# Fitting an antibody to the acidic helices of an HPt domain

How does an antibody grip a helical surface crowded with carboxylates? Acidic side chains give up their water reluctantly, so burying them calls for well-placed hydrogen bonds or opposite charges. At this site they were mixed with lysines and small hydrophobic patches, and neighbouring loops faced quite different chemistry.

The target was an HPt domain-containing protein from the Acinetobacter calcoaceticus/baumannii complex. Every structure and outcome here came from computation, and none from experiment.

Target sequence: MYKDFIINQIESSIKNMEDALSLDSKFNQQRQLNETMHYAKGLVTGLGLANVIDLNEYKMYIEDISDQHSALLEKIASNVLGKV

Starting antibody Fv: VH: QVQLVQSGAEVKKPGSSVKVSCKASGYSIRFRYMHWVRQAPGQGLEWIGWIYHSIGHIEYNEKFKGKATITADESTNTAYMELSSLRSEDTAVYYCARGGMYSDSRYWGQGTLVTVSS VL: DIQMTQSPSTLSASVGDRVTITCRSSQSIYYSDLITTLEWYQQKPGKAPKLLIYKASNLASGVPARFSGSGSGTEFTLTISSLQPDDFATYYCFQWNFYSATFGQGTKVEVK

Numbering runs sequentially along each chain, with no antibody scheme applied. Binder residues are labelled heavy or light, and unlabelled residues belong to the target. Each design was built from the best so far, which I'll call the working design.

## The heavy loops and the acidic patch

We begin with heavy R32V + heavy D104A + light Y99K. Heavy Arg32 formed salt bridges with Glu63, Asp64 and Asp67, heavy Asp104 paired with Lys59, and light Tyr99 hydrogen-bonded to Glu74. Set against the working design, this variant was predicted to bind worse. It had no reliable placement on the target, plausibly because neither valine nor alanine can replace a salt bridge.

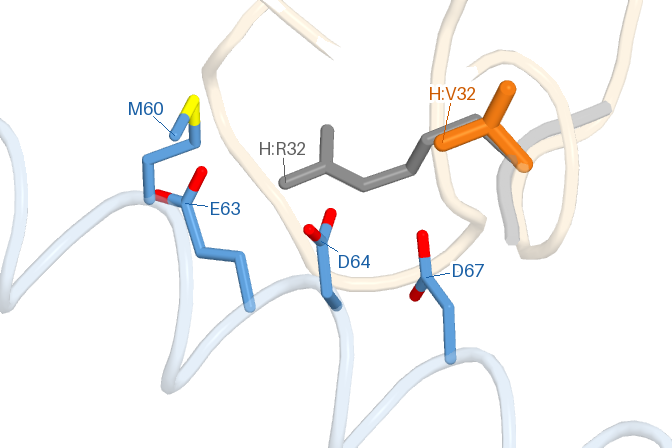
Heavy R32V is overlaid on the earlier pose beside Glu63, Asp64 and Asp67, with the old side chain gray, the new one orange and the target blue. These views use one predicted model apiece and draw its polar contacts as dashes; a bond that most other predictions lack is treated as absent in the text.

Next came heavy R98Y + heavy Y102F + heavy S103E + light F98E. Heavy Arg98 had no consistent contact, heavy Tyr102 hydrogen-bonded to Ser70, heavy Ser103 grazed Glu63, and light Phe98 rested on Glu74. The variant showed poorer predicted binding. No dependable pose emerged, and two new glutamates facing target glutamates may have caused repulsion.

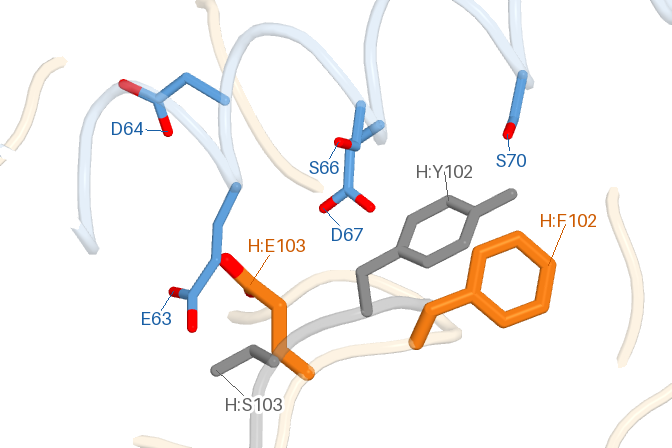
Heavy Y102F + heavy S103E are overlaid on the earlier pose near Glu63, Asp67 and Ser70.

In heavy Y33R + heavy S54P + heavy S103H, the old tyrosine brushed Ala71, heavy Ser54 hydrogen-bonded to Glu18 and Gln68, and heavy Ser103 skimmed Glu63. With these mutations, the binder was expected to underperform the working design. Its position was uncertain. Proline has no hydroxyl and restricts the backbone, making it one suspect among three.

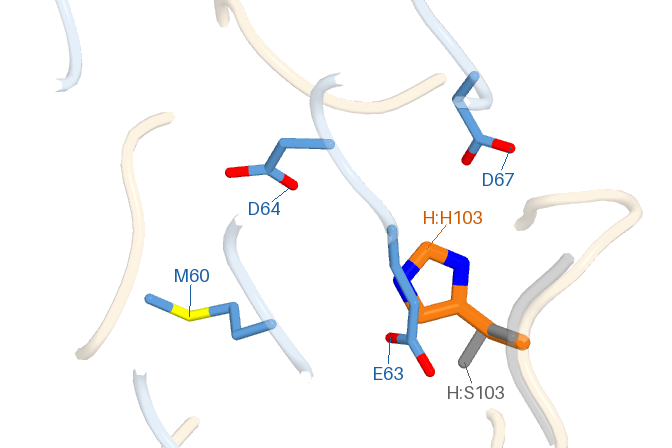
Heavy S103H is overlaid on the earlier pose near Glu63, Asp64 and Asp67.

## The flanks of the site

Now consider heavy F31A + light L34V + light Y54R. Heavy Phe31 lay against Glu11, Ile14, Lys15, Asp64 and Gln68, light Leu34 leaned on Glu74, and light Tyr54 had no regular partner. In the computed comparison, binding was judged better, and this became the working design.

Heavy Ala31 only grazed Ile14 and Gln68, and neither new light residue held a contact. However, heavy Ser28 gained a backbone hydrogen bond to Glu11, and heavy Arg32 traded Met60 and Glu63 for a salt bridge to Glu11. Removing the ring may have let the loop settle against that glutamate, although the three mutations were never separated.

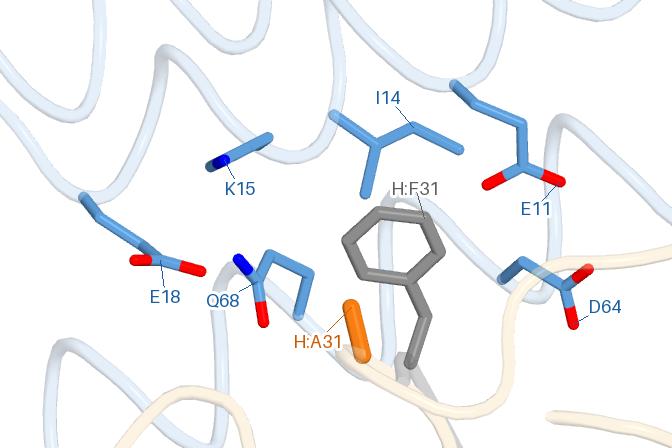
Heavy F31A is shown with Glu11, Ile14, Lys15, Asp64 and Gln68.

Heavy S105G + light F98Y changed a serine at the fringe of Met60 and Glu63 and a phenylalanine lying on Ala71 and Glu74. Modelled binding was much poorer, with no convincing pose. Glycine may have loosened the heavy loop, or the added hydroxyl may have fitted badly against the helix.

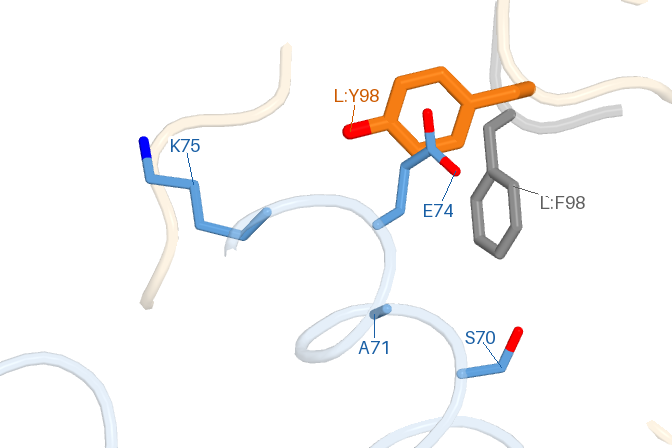
Light F98Y is overlaid on the earlier pose near Ser70, Ala71 and Glu74.

Then came heavy R30G + heavy G100A + heavy Y107W + light S61N. Heavy Arg30 paired with Glu18 while lying against the similarly charged Lys15. Heavy Gly100 skimmed Asp67, heavy Tyr107 skimmed Met60, and light Ser61 hydrogen-bonded to Lys59. This combination was expected to fall far behind the working design, and it could not be placed reliably. Glycine at heavy 30 would relieve the repulsion but also surrender the packing and salt bridge.

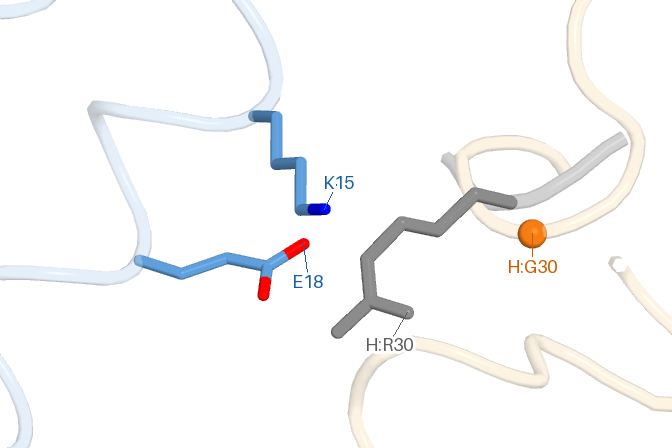
Heavy R30G is overlaid on the earlier pose beside Lys15 and Glu18.

## Along the helix from Asp64 to Lys75

Heavy R32T + heavy G100H replaced the arginine now bridging Glu11 and Asp64 and the glycine beside Asp67. Compared with the working design, predicted binding was far worse. The complex was poorly defined. Threonine lacks the reach and charge to link two carboxylates, and histidine may have crowded the glycine's space.

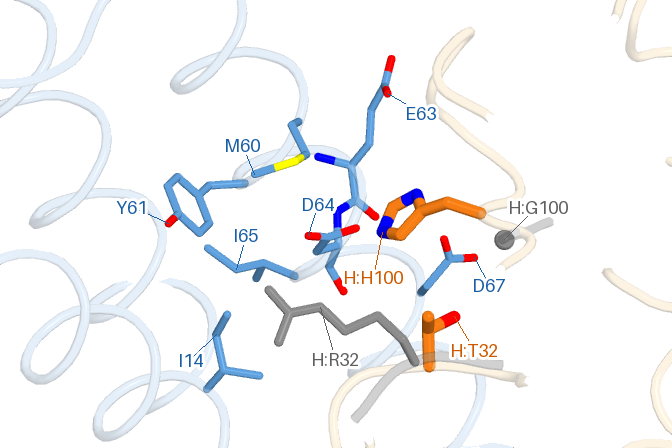
Heavy R32T + heavy G100H are overlaid on the earlier pose near Glu63, Asp64 and Asp67.

The next design was heavy S28L + heavy I55R + heavy S103R. The serines hydrogen-bonded to Glu11 (through backbone) and Glu63, respectively, and the isoleucine nestled against Ala71, Leu72 and Lys75. It showed much poorer computed binding and no settled pose. Arginine might seem natural for an acidic target, but at heavy 55 it would meet a hydrophobic patch and a lysine.

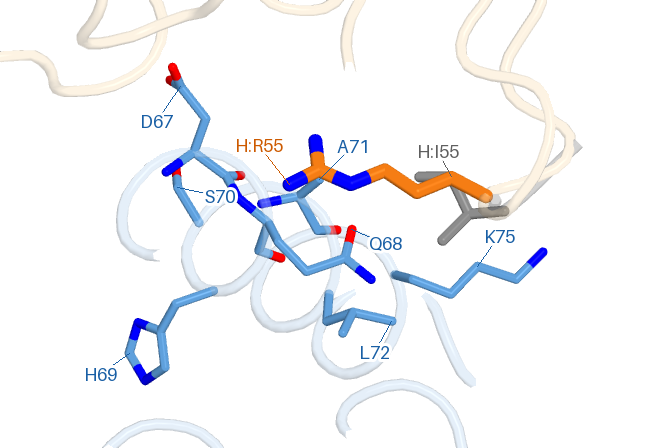
Heavy I55R is overlaid on the earlier pose beside Ala71, Leu72 and Lys75.

## Around Glu11, Glu18 and Gln68

Take heavy R30Y + heavy Y33F + heavy Y52H + light V34I. Heavy Arg30 still lay between Lys15 and Glu18, heavy Tyr33 brushed Ala71, heavy Tyr52 touched Ala71 and hydrogen-bonded to Gln68, and light Val34 made no steady contact. With these mutations the binder was expected to outbind the working design, and all were carried forward.

Heavy Tyr30 lay against both Lys15 and Glu18 and hydrogen-bonded to the glutamate, probably keeping the arginine's useful roles without its repulsion. Heavy Phe33 sat more firmly on Ala71, heavy His52 preserved its predecessor's contacts, and light Ile34 stayed clear. The credit belonged to the set.

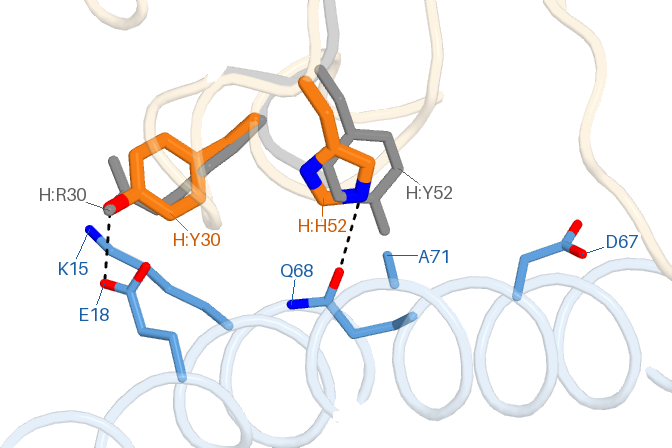
Heavy Y52H + heavy R30Y are shown with Lys15, Glu18, Gln68 and Ala71.

Heavy E59D + heavy G100A + heavy S103F + light F98D followed. Heavy Glu59 had no stable partner, heavy Gly100 bordered Asp67, heavy Ser103 bonded to Glu63, and light Phe98 covered Ala71 and Glu74. The prediction judged binding far worse and offered no trustworthy pose. A polar contact had been swapped for a ring, and a ring for an acid beside Glu74, both likely mismatches.

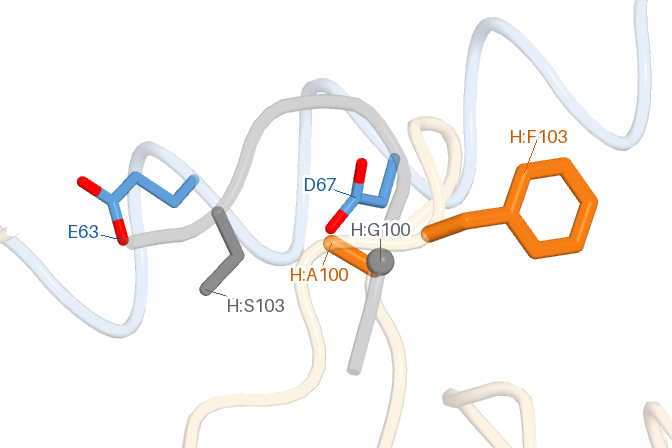
Heavy S103F + heavy G100A are overlaid on the earlier pose beside Glu63 and Asp67.

Heavy S28N + heavy Y30S + heavy H52Y altered the residues touching Glu11, the Lys15 and Glu18 pair, and Gln68 and Ala71, respectively. Predicted binding was much weaker, and the placement was unresolved. Tyrosine at heavy 52 had been accommodated before, so suspicion fell more on the other two, particularly a serine probably too short to cover Lys15 and Glu18.

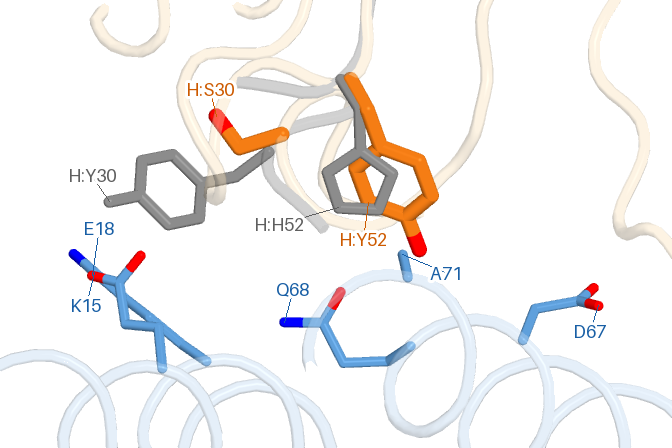
Heavy H52Y + heavy Y30S are overlaid on the earlier pose near Lys15, Glu18, Gln68 and Ala71.

In heavy S28T + heavy G56S, the old serine rested against Glu11 and the glycine had no lasting contact. This pair was expected to outperform the working design, and it took over that role. Heavy Thr28 hydrogen-bonded to Glu11 through both backbone and side chain, and heavy Ser56 grazed Lys75, while heavy Ser103 lost its bond to Glu63. Threonine's branching may have held its hydroxyl in a useful orientation.

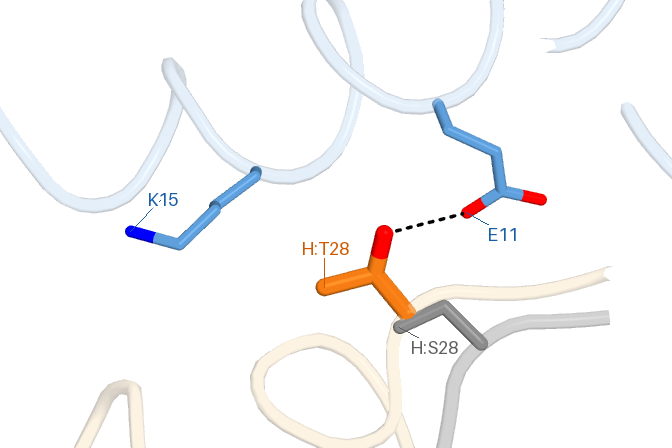
Heavy S28T is shown with Glu11 and Lys15.

## The loops around Asp67

Next was heavy R32H + heavy S54T + heavy Y102W + light F98I. Heavy Arg32 bridged Glu11 and Asp64, heavy Ser54 linked Glu18 and Gln68, heavy Tyr102 lay on Ser66 and Asp67, and light Phe98 spanned Ser70, Ala71 and Glu74. Modelled against the working design, binding was far worse, with no credible pose. Four contacts changed together, but histidine, shorter and mostly neutral, was probably a poor substitute for arginine.

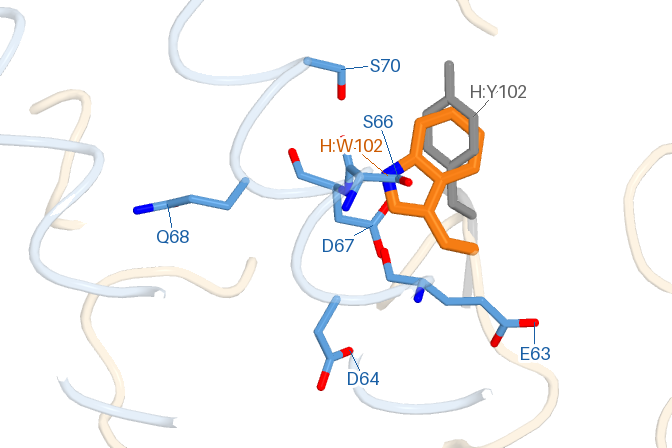
Heavy Y102W is overlaid on the earlier pose near Ser66, Asp67 and Ser70.

Heavy Y102N + heavy Y107F + light R54N replaced the tyrosine on Ser66 and Asp67, the tyrosine skimming Met60, and an arginine that now brushed Glu63. The variant showed better predicted binding and became the working design.

Heavy Asn102 kept the packing and the backbone bond to Asp67, and added side-chain hydrogen bonds to Asp67 and Ser70. Heavy Phe107 settled onto Met60, light Asn54 had no steady contact, and heavy Ser103 regained Glu63 while losing a backbone bond to Asp67. An amide on a polar patch and a plain ring on methionine could both have helped.

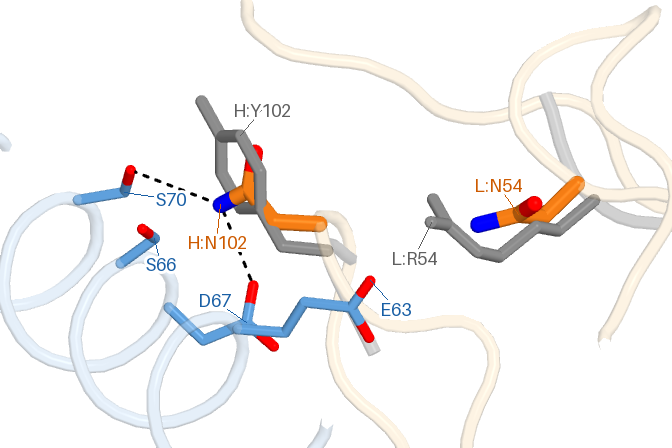
Heavy Y102N + light R54N are shown with Glu63, Ser66, Asp67 and Ser70.

## The rim of the footprint and its polar contacts

In heavy T28I + heavy A31P + heavy S54H, the threonine's backbone had bonded to Glu11, the alanine had grazed Ile14, Lys15 and Gln68, and the serine had linked Glu18 and Gln68. The binder was expected to trail the working design by a wide margin.

The pose shifted. Heavy Ile28 and heavy Pro31 held no contacts, and heavy His54 kept Gln68 but exchanged Glu18 for Lys15. Heavy Tyr30 slipped off Lys15, and light Phe98 left Ser70 and Leu81. New packing, including heavy Tyr27 on Lys3 and Ile7, apparently did not compensate.

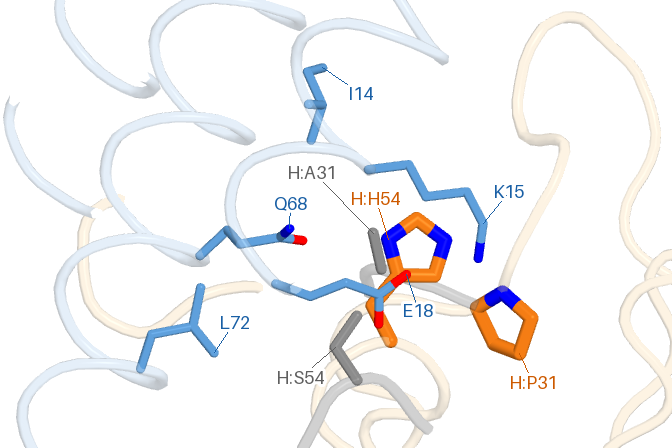
Heavy S54H + heavy A31P are shown with Ile14, Lys15, Glu18 and Gln68.

Heavy F33N + heavy S105A + light Y99F changed the ring on Ala71, the serine near Met60 and Glu63, and a tyrosine that bonded to Glu74 while resting on Val80 and Leu81. The computed comparison found binding far worse. Without a reliable pose the cause was unclear, though lost packing on Ala71 and the missing hydroxyl for Glu74 were candidates.

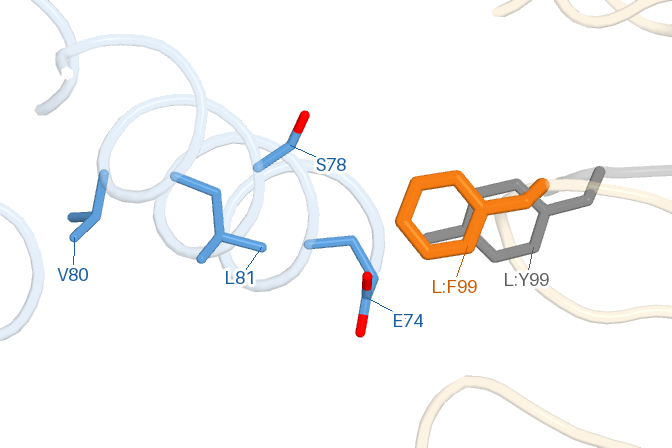
Light Y99F is shown with Glu74, Ser78, Val80 and Leu81.

Heavy Y30T + heavy H52F + heavy N102S + heavy S103G altered the hydrogen-bond partners of Glu18, of Gln68, of Asp67 and Ser70, and of Glu63, respectively. Predicted binding was much poorer, and no firm pose was found. Each mutation shortened or removed a polar group's reach, so the losses may have accumulated.

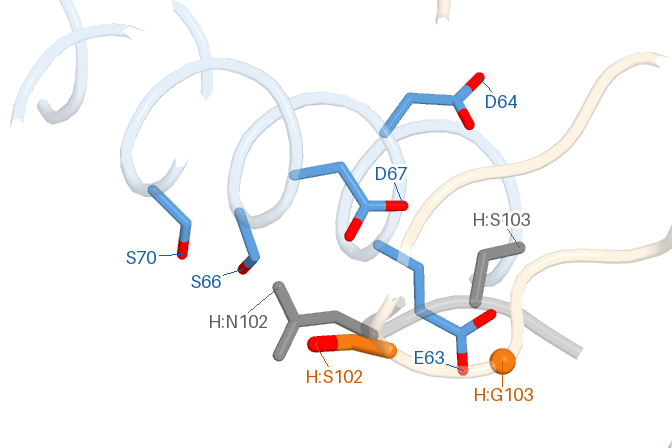
Heavy N102S + heavy S103G are overlaid on the earlier pose near Glu63, Asp67 and Ser70.

## What this surface asks of a binder

The best design overall was the one completed by heavy Y102N + heavy Y107F + light R54N. It had a confidently modelled interface and was predicted to bind far better than the starting antibody.

Final sequence: VH: QVQLVQSGAEVKKPGSSVKVSCKASGYTIYARFMHWVRQAPGQGLEWIGWIHHSISHIEYNEKFKGKATITADESTNTAYMELSSLRSEDTAVYYCARGGMNSDSRFWGQGTLVTVSS VL: DIQMTQSPSTLSASVGDRVTITCRSSQSIYYSDIITTLEWYQQKPGKAPKLLINKASNLASGVPARFSGSGSGTEFTLTISSLQPDDFATYYCFQWNFYSATFGQGTKVEVK

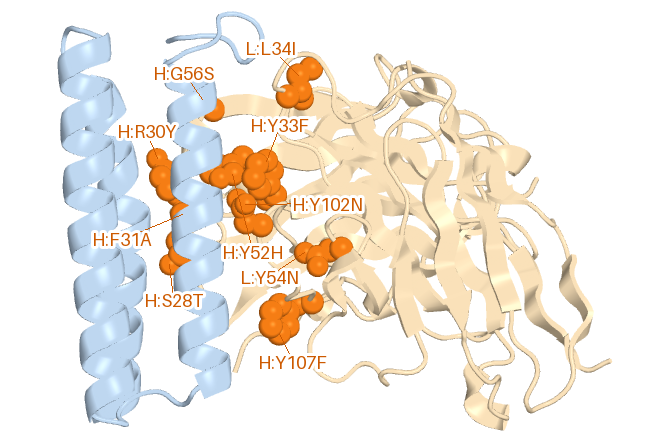
The whole final complex is shown with the target pale blue, the binder pale orange and the side chains that differ from the start as orange spheres.

Because mutations always came in groups, these preferences remain inferences. The predictions favored charge where it had a specific partner: heavy Arg32 with Glu11 and Asp64, heavy Arg98 with Asp64, heavy Asp104 with Lys59, and heavy Glu74, in the framework, with Lys15.

Elsewhere on the polar surface they favored mostly compact, neutral hydrogen-bonding groups: heavy Thr28 at Glu11, heavy Ser54 at Glu18 and Gln68, heavy His52 at Gln68, heavy Asn102 at Asp67 and Ser70, and heavy Ser103 at Glu63. Tyrosine suited places needing both packing and a bond to glutamate, at heavy 30 and light 99. Nonpolar packing came from heavy Phe33 and heavy Ile55 around Ala71, heavy Phe107 on Met60, and light Phe98 from Ser70 to Leu81. Small residues were favored at heavy 31 and heavy 100.

The predictions argued against acids facing Glu63 or Glu74, arginine on the Ala71 patch, short side chains at heavy 30, and extra bulk at heavy 54, 100 or 103. Every design that replaced heavy Arg32 or light Phe98 also fell behind in predicted binding, so both would be worth keeping.